# An antibody Fv against SpoVG

## The starting design

The target is septation protein SpoVG from Ignavibacteriota, possibly a single domain of it.

Target sequence: MTISRLFIYDGAAGNTKAFVDLETNEGVILKGFKLILGPTGLFVGAPSEKGKDGKWRESVIIPKEMRDDINRMVVGEYEKQRTGSSGSQLPADDGRDLPF

Starting Fv: VH: DVQLQESGPSLVKPSQTLSLTCSVTGDSVSRLSWSWIRKFPGNRLEYMGYVLTDGDKYYNPSLKSRISITRDTSKNQYYLDLNSVTTEDTATYYCANFALSYWGQGTLVTVSA VL: DIVLTQSPATLSVTPGNSVSLSCRASQSVQYRLHWYQQKSHESPRLLIKADDELVSGIPSRFSGSGSGTDFTLSINSVETEDFGMYFCQQGYYESFTFGGGTKLEIK

The predicted pose of the binder on its target:
């Protein structure tokens, strides 16, 4: 799984920090992921859709064993593009218990 | 070790601004990101907002017109200002780092005539 | 706005027995459900993050389970130090909403 596109978002859309498209090893491009800032750090939110009952649910399910690696990969690319050498860093929510 | 200590008034009158200070020891206020959280009577918690190391800020939408979070690197402190308070703002206020792994002890602020 | 409903409001237990605490979200929180403990006169402490990930230094008798909108914190063989308040929190929507809490008390 690799990053197809990452677009840093600094508008007024709440805690969303970037829009992300991912590419599988088979070449399938999954669009509509988000990099989101939460209390335990930055994480990748899956694309979602509004169900018949008006509730939002994921339209793409990332297996548990892949989540931390995807978070780490996307956060690394985000920080690289956002800050270069002078920026502050936000921790990835990658399953490790890191001090803040 | 990072340690946090809230300070400020314990009693504020309605319509005034509630101003609290968080004093940080054990690291620089500019190196970490910081939050404010409050606990109402009846034990309900509310996440109020944060300031990041790069200066970016977030305020809970329910508070965004009344809340301000700022830092002072020279004093190693960060602050909460909450404008136009009412009795419904009576709560215990906590400062914490962004990850919510280091917390102050909390300070009870009562809003009363 | 997203609501987290915790049940029961109070749970009485004899030390040594096991308990389960419930948290229900009004919509999916995308694996961003966290659990905190707050003992009397203390600040909250993170126990479980991302639905089921035990935080380093937290005893293994604590575990999280569930997905989507229904989540459970389990405490296997409750110890006297475990009594206090337990809160769930969602970290997906920008309000970072806490649940109303469950008080765990000695029976």
């Amino acid at each position: 799984m690799t990053i197809s596109r990452l677009f840093i978002y600094d508008g007024a859309a709440g805690n969303t920090k970037a829009f992300v498209d991912l590419e599988t090893n088979e070449g399938v491009i999954l669009k509509g992921f988000k990099l989101i800032l939460g209390p335990t750090g930055l994480f990748v939110g899956a694309p979602s859709e509004k169900g018949k009952d008006g509730k939002w649910r994921e339209s793409v399910i990332i297996p548990k064993e892949m989540r931390d690696d995807i978070n780490r990969m996307v956060v690394g690319e985000y920080e690289k593009q956002r800050t270069g050498s002078s920026g502050s860093q936000l921790p990835a929510d990658d399953g490790r218990d890191l001090p803040f | 070790d990072v340690q946090l200590q809230e300070s400020g008034p314990s009693l504020v009158k309605p319509s005034q601004t509630l101003s609290l200070t968080c004093s940080v020891t054990g690291d620089s206020v500019s190196r970490l990101s910081w939050s404010w959280i409050r606990k109402f009577p009846g034990n309900r918690l509310e996440y109020m907002g944060y300031v990041l190391t790069d200066g970016d800020k977030y305020y809970n939408p329910s508070l965004k017109s009344r809340i301000s979070i700022t830092r002072d690197t020279s004093k190693n402190q960060y602050y909460l200002d909450l404008n136009s308070v009412t009795t419904e703002d009576t709560a215990t206020y906590y400062c914490a780092n962004f990850a919510l792994s280091y917390w102050g002890q909390g300070t009870l602020v009562t809003v009363s005539a | 706005d997203i609501v987290l409903t915790q049940s029961p409001a109070t749970l009485s237990v004899t030390p040594g027995n096991s308990v389960s605490l419930s948290c229900r979200a009004s919509q999916s929180v995308q694996y961003r459900l966290h659990w905190y403990q707050q003992k009397s006169h203390e600040s909250p402490r993170l126990l479980i993050k991302a639905d089921d990930e035990l935080v380093s230094g937290i005893p293994s008798r604590f575990s999280g389970s569930g997905s989507g909108t229904d989540f459970t914190l389990s405490i296997n063989s409750v110890e006297t130090e475990d009594f206090g308040m337990y809160f769930c929190q969602q970290g997906y929507y920008e309000s970072f909403t806490f649940g109303g809490g469950t008080k765990l008390e000695i029976k």

Every structure and binding effect described here is computed, not measured. Numbering runs sequentially along each chain, without an antibody numbering scheme. Binder residues are marked VH or VL, and unmarked residues are the target's.

VL makes most of the starting contacts. Its CDR1 lies against Phe43, Gly45, Ala46, Glu58 and Arg67, its CDR2 pairs with Lys64, and its CDR3 reaches Asn15, Ile36 and Pro39. VH Leu52 and VH Phe98 meet Leu37. Each design is built on and compared with the best so far, called the reference.

## The VH loops and VL CDR3

VH Asp56 grazes Lys17, while VH Ala99 and VH Leu100 graze Pro39. If we introduce VH Asp56Glu/Ala99Ser/Leu100Met, does predicted binding go down?

No, it goes up, and this design becomes the reference. The pose shifts, VH Glu56 forms a salt bridge with Lys17, and VH Met100 packs against Pro39, while VH Ser99 stays marginal. The longer acid and flexible methionine may close small gaps, though their effects cannot be separated.

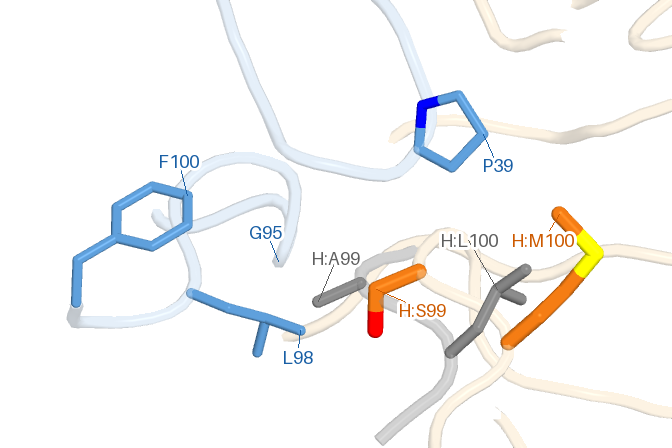
VH Ala99Ser/Leu100Met near Pro39, Gly95 and Leu98, with old side chains gray, new ones orange and target residues blue. Dashes in these pictures mark polar contacts in a single prediction; some don't hold up in repeat predictions, and the text doesn't count them.

VH Thr53 brushes Ala92, and VL Glu94 rests on Gly14 and Asn15. Should we worry that VH Thr53Tyr with VL Glu94Ser might wreck binding?

No, the pair is predicted to enhance it, and both substitutions carry forward. In a shifted pose, VH Tyr53 hydrogen-bonds to Arg82, VL Ser94 keeps both loop contacts, and VH Phe98 packs against Phe100. Tyrosine's longer reach plausibly contributes.

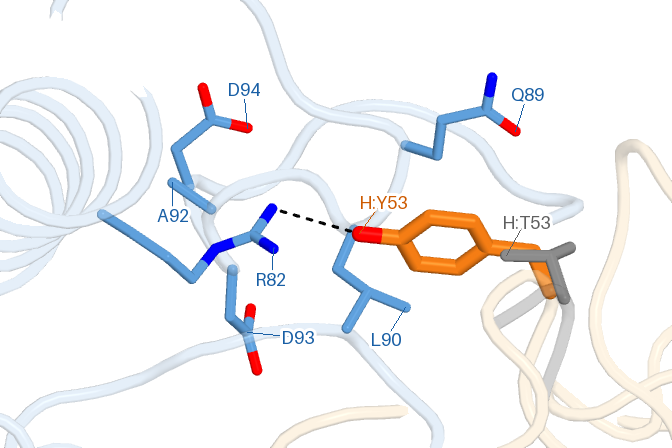
VH Thr53Tyr near Arg82, Gln89 and Ala92.

## VL CDR1 and its neighbors

VL Asp52 forms a salt bridge with Lys64, VL Tyr93 skims Asn15 and Trp56, and VH Leu32 has no steady contact. Would you expect VH Leu32Val with VL Asp52Tyr/Tyr93Phe to help the binder engage?

No, predicted engagement is far poorer. VL Tyr52 lies against Lys64 without a charge to pair with it, VL Phe93 loses touch, and VH Val32 only grazes Phe100. Packing by VH Phe98 on Phe100 and VH Met100 on Pro39 goes, as does the VL Ser28 backbone bond to Trp56. The missing salt bridge is one likely cause.

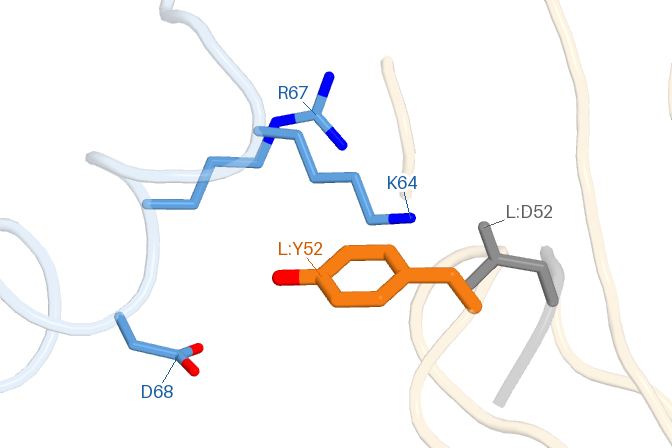
VL Asp52Tyr near Lys64, Arg67 and Asp68.

VL Gln30 lies across Gly45, Ala46 and Glu58, hydrogen-bonding to Ser48 and the Ala46 backbone. VH Arg31 just reaches Gln89, and VL Tyr93 skims Asn15 and Trp56. With VH Arg31His and VL Gln30His/Tyr93Asn, would the binder hold on more firmly?

No, much less firmly by prediction, and no reliable complex emerges. VL Gln30 has the most to lose, since a rigid histidine ring may not reproduce its flexible amide's bonds.

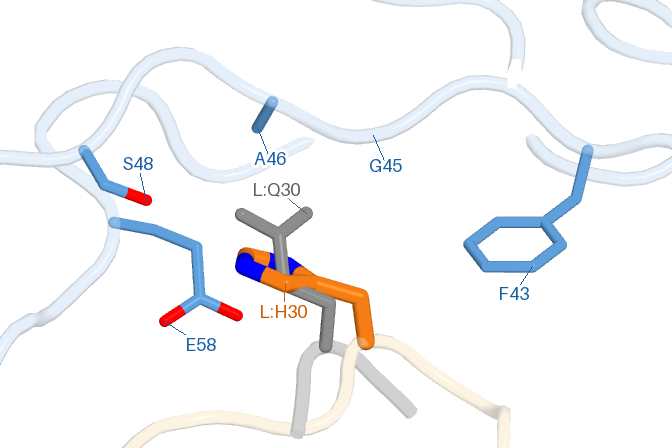
VL Gln30His overlaid on the reference pose near Gly45, Ala46, Ser48 and Glu58.

VL Arg32 leans on Phe43, and VL Val55 has no lasting contact. Does predicted binding fall if we introduce VL Arg32Met/Val55Glu?

Yes, it drops sharply, leaving the binder's placement uncertain. The pair removes a positive charge and adds a negative one, but the contacts do not show which change matters.

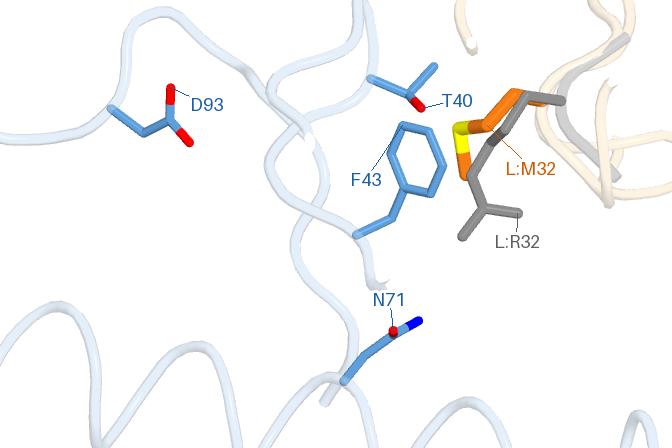
VL Arg32Met near Thr40, Phe43 and Asn71.

VH Leu52 and VH Phe98 share Leu37, and the latter also covers Gly38, Pro39 and Phe100. VL Ser28 hydrogen-bonds to Trp56 and Glu58. Is there reason to fear VH Leu52His/Phe98Ile with VL Ser28Arg?

Yes, binding is predicted to worsen greatly, with no dependable pose. A polar histidine and a smaller isoleucine probably cover the hydrophobic patch poorly, and arginine may crowd the serine's site.

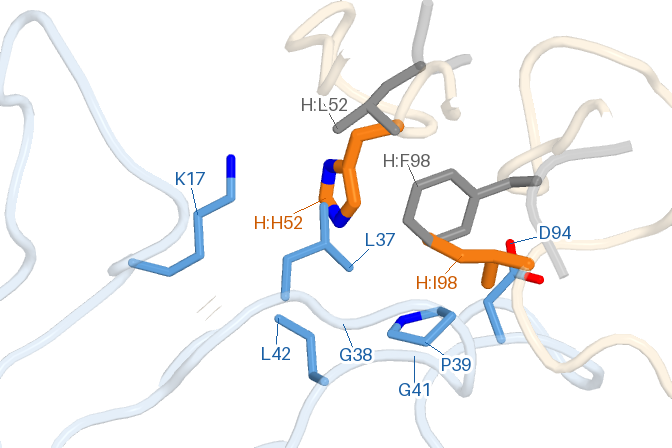
VH Leu52His/Phe98Ile near Leu37, Gly38 and Pro39.

## VH CDR2

VH Tyr53 hydrogen-bonds to Arg82, and VL Tyr31 both packs against and bonds to Arg67. Should VH Tyr53Ile with VL Tyr31Pro aid engagement?

No, the pair is expected to hinder it. VH Ile53 finds no steady partner and VL Pro31 barely reaches Arg67. The pose moves, costing contacts with Phe100, Glu58 and Gly45. Neither replacement has tyrosine's length or hydroxyl, which likely explains the detachment from these helical arginines.

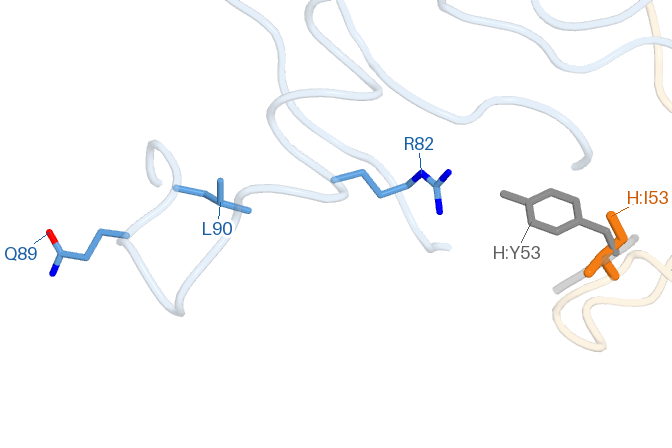
VH Tyr53Ile near Arg82, Gln89 and Leu90.

Alongside the VH Tyr53 bond to Arg82, VL Ser94 sits on Gly14 and Asn15, and VL Phe96 on Gly38 and Pro39. Would VH Tyr53Ser with VL Ser94Asp/Phe96Val give a firmer hold?

No, the predicted hold is far weaker, and the binder cannot be placed with confidence. Shrinking two aromatic side chains probably leaves gaps, and the aspartate's role is unclear.

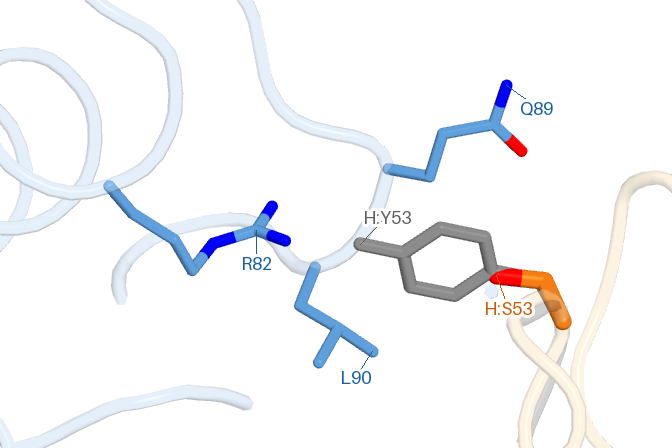
VH Tyr53Ser overlaid on the reference pose near Arg82, Gln89 and Leu90.

VH Glu56 pairs with Lys17, and VL Ser94 contacts Gly14 and Asn15. If we make VH Glu56Tyr and VL Ser94Thr, does computed binding decline?

Yes, steeply, and no trustworthy pose remains. Tyrosine cannot supply the charge that complements Lys17, and threonine's extra methyl may also fit awkwardly against the loop.

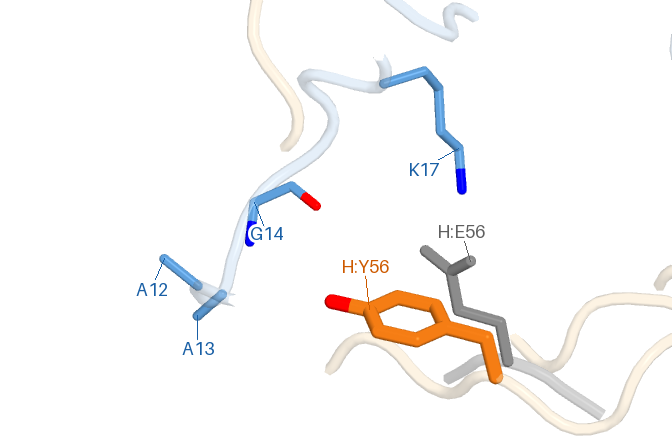
VH Glu56Tyr overlaid on the reference pose near Gly14 and Lys17.

## Around the Pro39 and Asn15 loops

VL Lys49, a framework residue, rests against Thr40, while VH Tyr102 makes no regular contact. Need we worry about VH Tyr102Phe with VL Lys49Val?

Yes, predicted binding is much worse, without a credible complex. Valine may be too short to reach Thr40, but one contact hardly explains so large a loss.

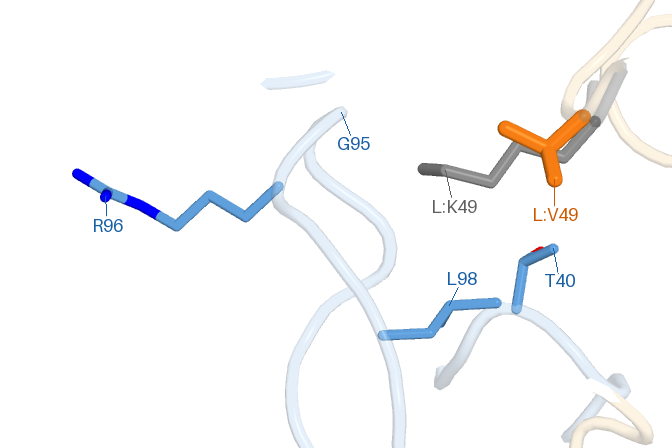
VL Lys49Val overlaid on the reference pose near Thr40, Gly95 and Arg96.

VL Ser94 meets Gly14 and Asn15, and VL Phe96 meets Gly38 and Pro39. Would you expect VL Ser94Tyr/Phe96Met to improve engagement?

No, it is predicted to hinder engagement severely, and the pose is unresolved. A flat ring suits a glycine-proline surface, and both designs that remove VL Phe96 fare badly. Both also alter VL Ser94, so the blame stays uncertain.

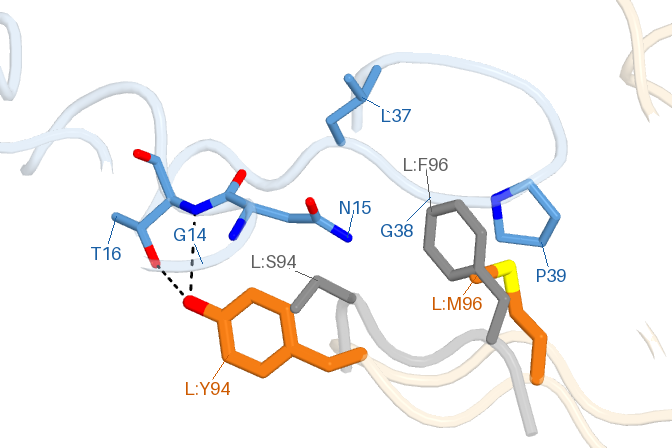
VL Ser94Tyr/Phe96Met near Gly14, Asn15, Gly38 and Pro39.

VH Ser99 brushes Pro39 and Phe100, VL Ser28 bonds to Trp56 and Glu58, and VL Tyr31 engages Arg67. Would the binder grip more tightly with VH Ser99Asn and VL Ser28Tyr/Tyr31Gln?

No, the modelled grip is far looser, with no convincing placement. Replacing a small hydroxyl with a bulky ring and removing the ring beside Arg67 may unsettle VL CDR1.

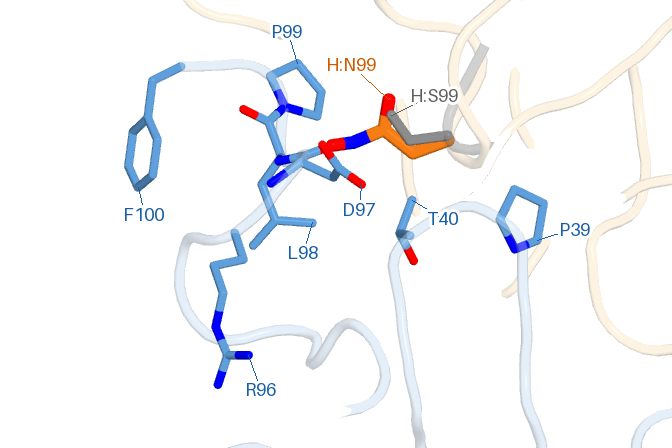
VH Ser99Asn near Pro39, Thr40 and Phe100.

VL Tyr92 packs against Ile36 and Phe43 and bonds through its backbone to Asn15, which VL Ser94 also touches, along with Gly14. Does VL Tyr92Phe/Ser94Val lower predicted binding?

Yes, it drops. Both positions keep their packing, and VL Tyr31 gains a hydrogen bond to Asn71, but the backbone bond to Asn15 disappears. Since phenylalanine has the same backbone, the loop probably sits a little differently.

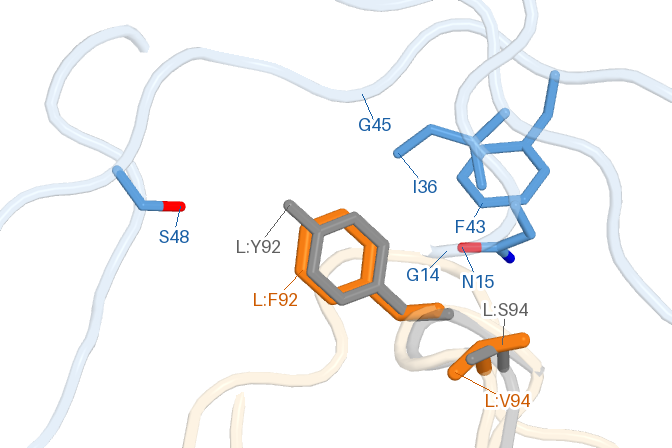
VL Tyr92Phe/Ser94Val near Asn15, Ile36 and Phe43.

## The VL loops and the target's tail

VL Arg32 lies on Phe43, VL Tyr93 skims Asn15 and Trp56, and VL Ser95 has no steady contact. Might VL Arg32Met/Tyr93Glu/Ser95Pro spoil binding?

No, it is predicted to enhance binding, and this design becomes the reference. VL Met32 packs against Thr40 as well as Phe43, whereas VL Glu93 and VL Pro95 make little or no contact. VL Ser94 gains a bond to the Asn15 backbone, VL Tyr31 bonds to Asn71, and VH Arg31 packs on Arg96. Contacts from VL Gln30 to Ser48 and VL Ser94 to Gly14 are lost.

Methionine plausibly suits the nonpolar surface, and proline may stiffen VL CDR3. The earlier loss with VL Arg32Met may therefore stem from VL Val55Glu, unless the methionine needs its present companions.

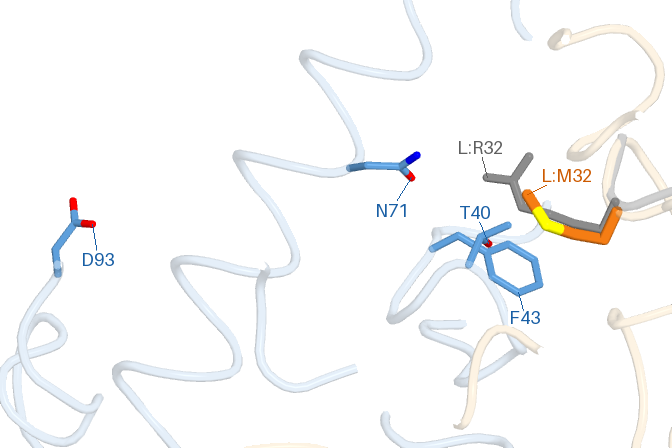
VL Arg32Met near Thr40, Phe43 and Asn71.

VH Tyr53 now packs against Pro99 and Phe100, VL Glu93 grazes Asn15, and VL Ser94 hydrogen-bonds to the Asn15 side chain and backbone. Should VH Tyr53Thr with VL Glu93Phe/Ser94Asp help engagement?

No, it is predicted to hinder it. VH Thr53 loses contact, VL Phe93 remains peripheral, and VL Asp94 only skims the loop. The shifted pose adds packing at Thr40 and Gly45 but loses it at Arg96 and Pro99. Threonine seems too short for the tail, and aspartate lacks serine's hydrogen-bond-donating hydroxyl.

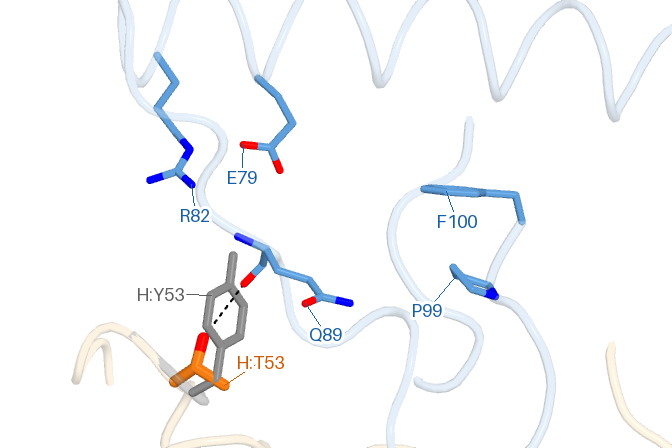
VH Tyr53Thr near Arg82, Pro99 and Phe100.

VH Arg31 packs on Arg96 despite their like charges and bonds to the Asp97 backbone. VL Ser28 bonds to Trp56 and Glu58 and touches Arg57. Would VH Arg31Asn with VL Ser28Leu hold the target more firmly?

No, far less firmly in the prediction. VH Asn31 loses the tail, and VL Leu28 merely packs against Trp56. New packing at Phe43, Gly38 and Thr40 comes with other losses, including the Asn71 bond. The vanished hydrogen bonds probably outweigh any relief of charge repulsion.

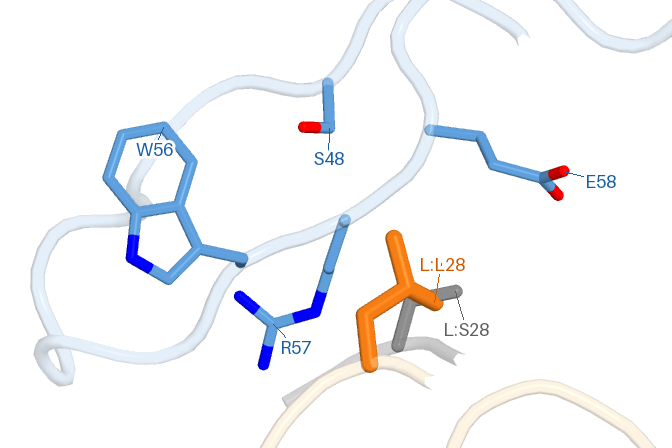
VL Ser28Leu near Trp56, Arg57 and Glu58.

## What the target wants

The best design carries VH Thr53Tyr/Asp56Glu/Ala99Ser/Leu100Met and VL Arg32Met/Tyr93Glu/Glu94Ser/Ser95Pro. Its predicted binding is far better than the starting design's, with a confidently modelled interface.

Final Fv: VH: DVQLQESGPSLVKPSQTLSLTCSVTGDSVSRLSWSWIRKFPGNRLEYMGYVLYDGEKYYNPSLKSRISITRDTSKNQYYLDLNSVTTEDTATYYCANFSMSYWGQGTLVTVSA VL: DIVLTQSPATLSVTPGNSVSLSCRASQSVQYMLHWYQQKSHESPRLLIKADDELVSGIPSRFSGSGSGTDFTLSINSVETEDFGMYFCQQGYESPFTFGGGTKLEIK

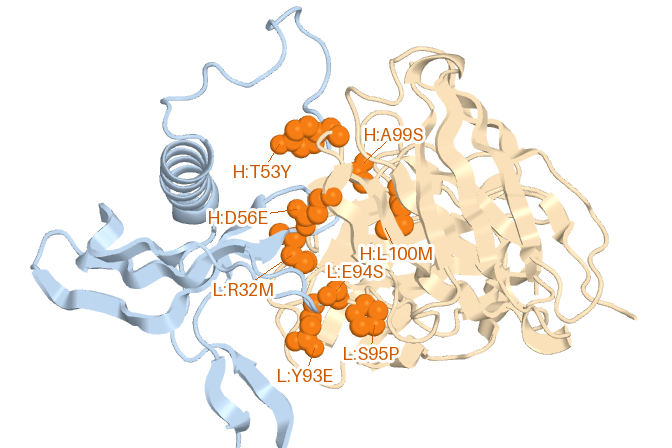
The final complex, with the target pale blue, the binder pale orange and side chains that differ from the start as orange spheres.

The predictions favor hydrophobic cover from Ile36 to Phe43, supplied by rings at VH Phe98, VL Tyr92 and VL Phe96, together with VH Leu52, VH Met100 and VL Met32. They also favor the long reach of VH Tyr53 to Pro99 and Phe100, and of VL Tyr31 to Arg67 and Asn71.

Around that core, they favor small hydroxyls at VL Ser28 and VL Ser94, facing Glu58 and Asn15, and the VL Gln30 amide at Ala46. Acids at VH Glu56 and VL Asp52 complement Lys17 and Lys64, while VH Asp27 and VH Arg31 hold the tail at Arg96 and Asp97.

They disfavor shrinking those rings, enlarging those two serines or neutralizing the acids facing the lysines. Every design combines substitutions, so each preference at a single position remains an inference.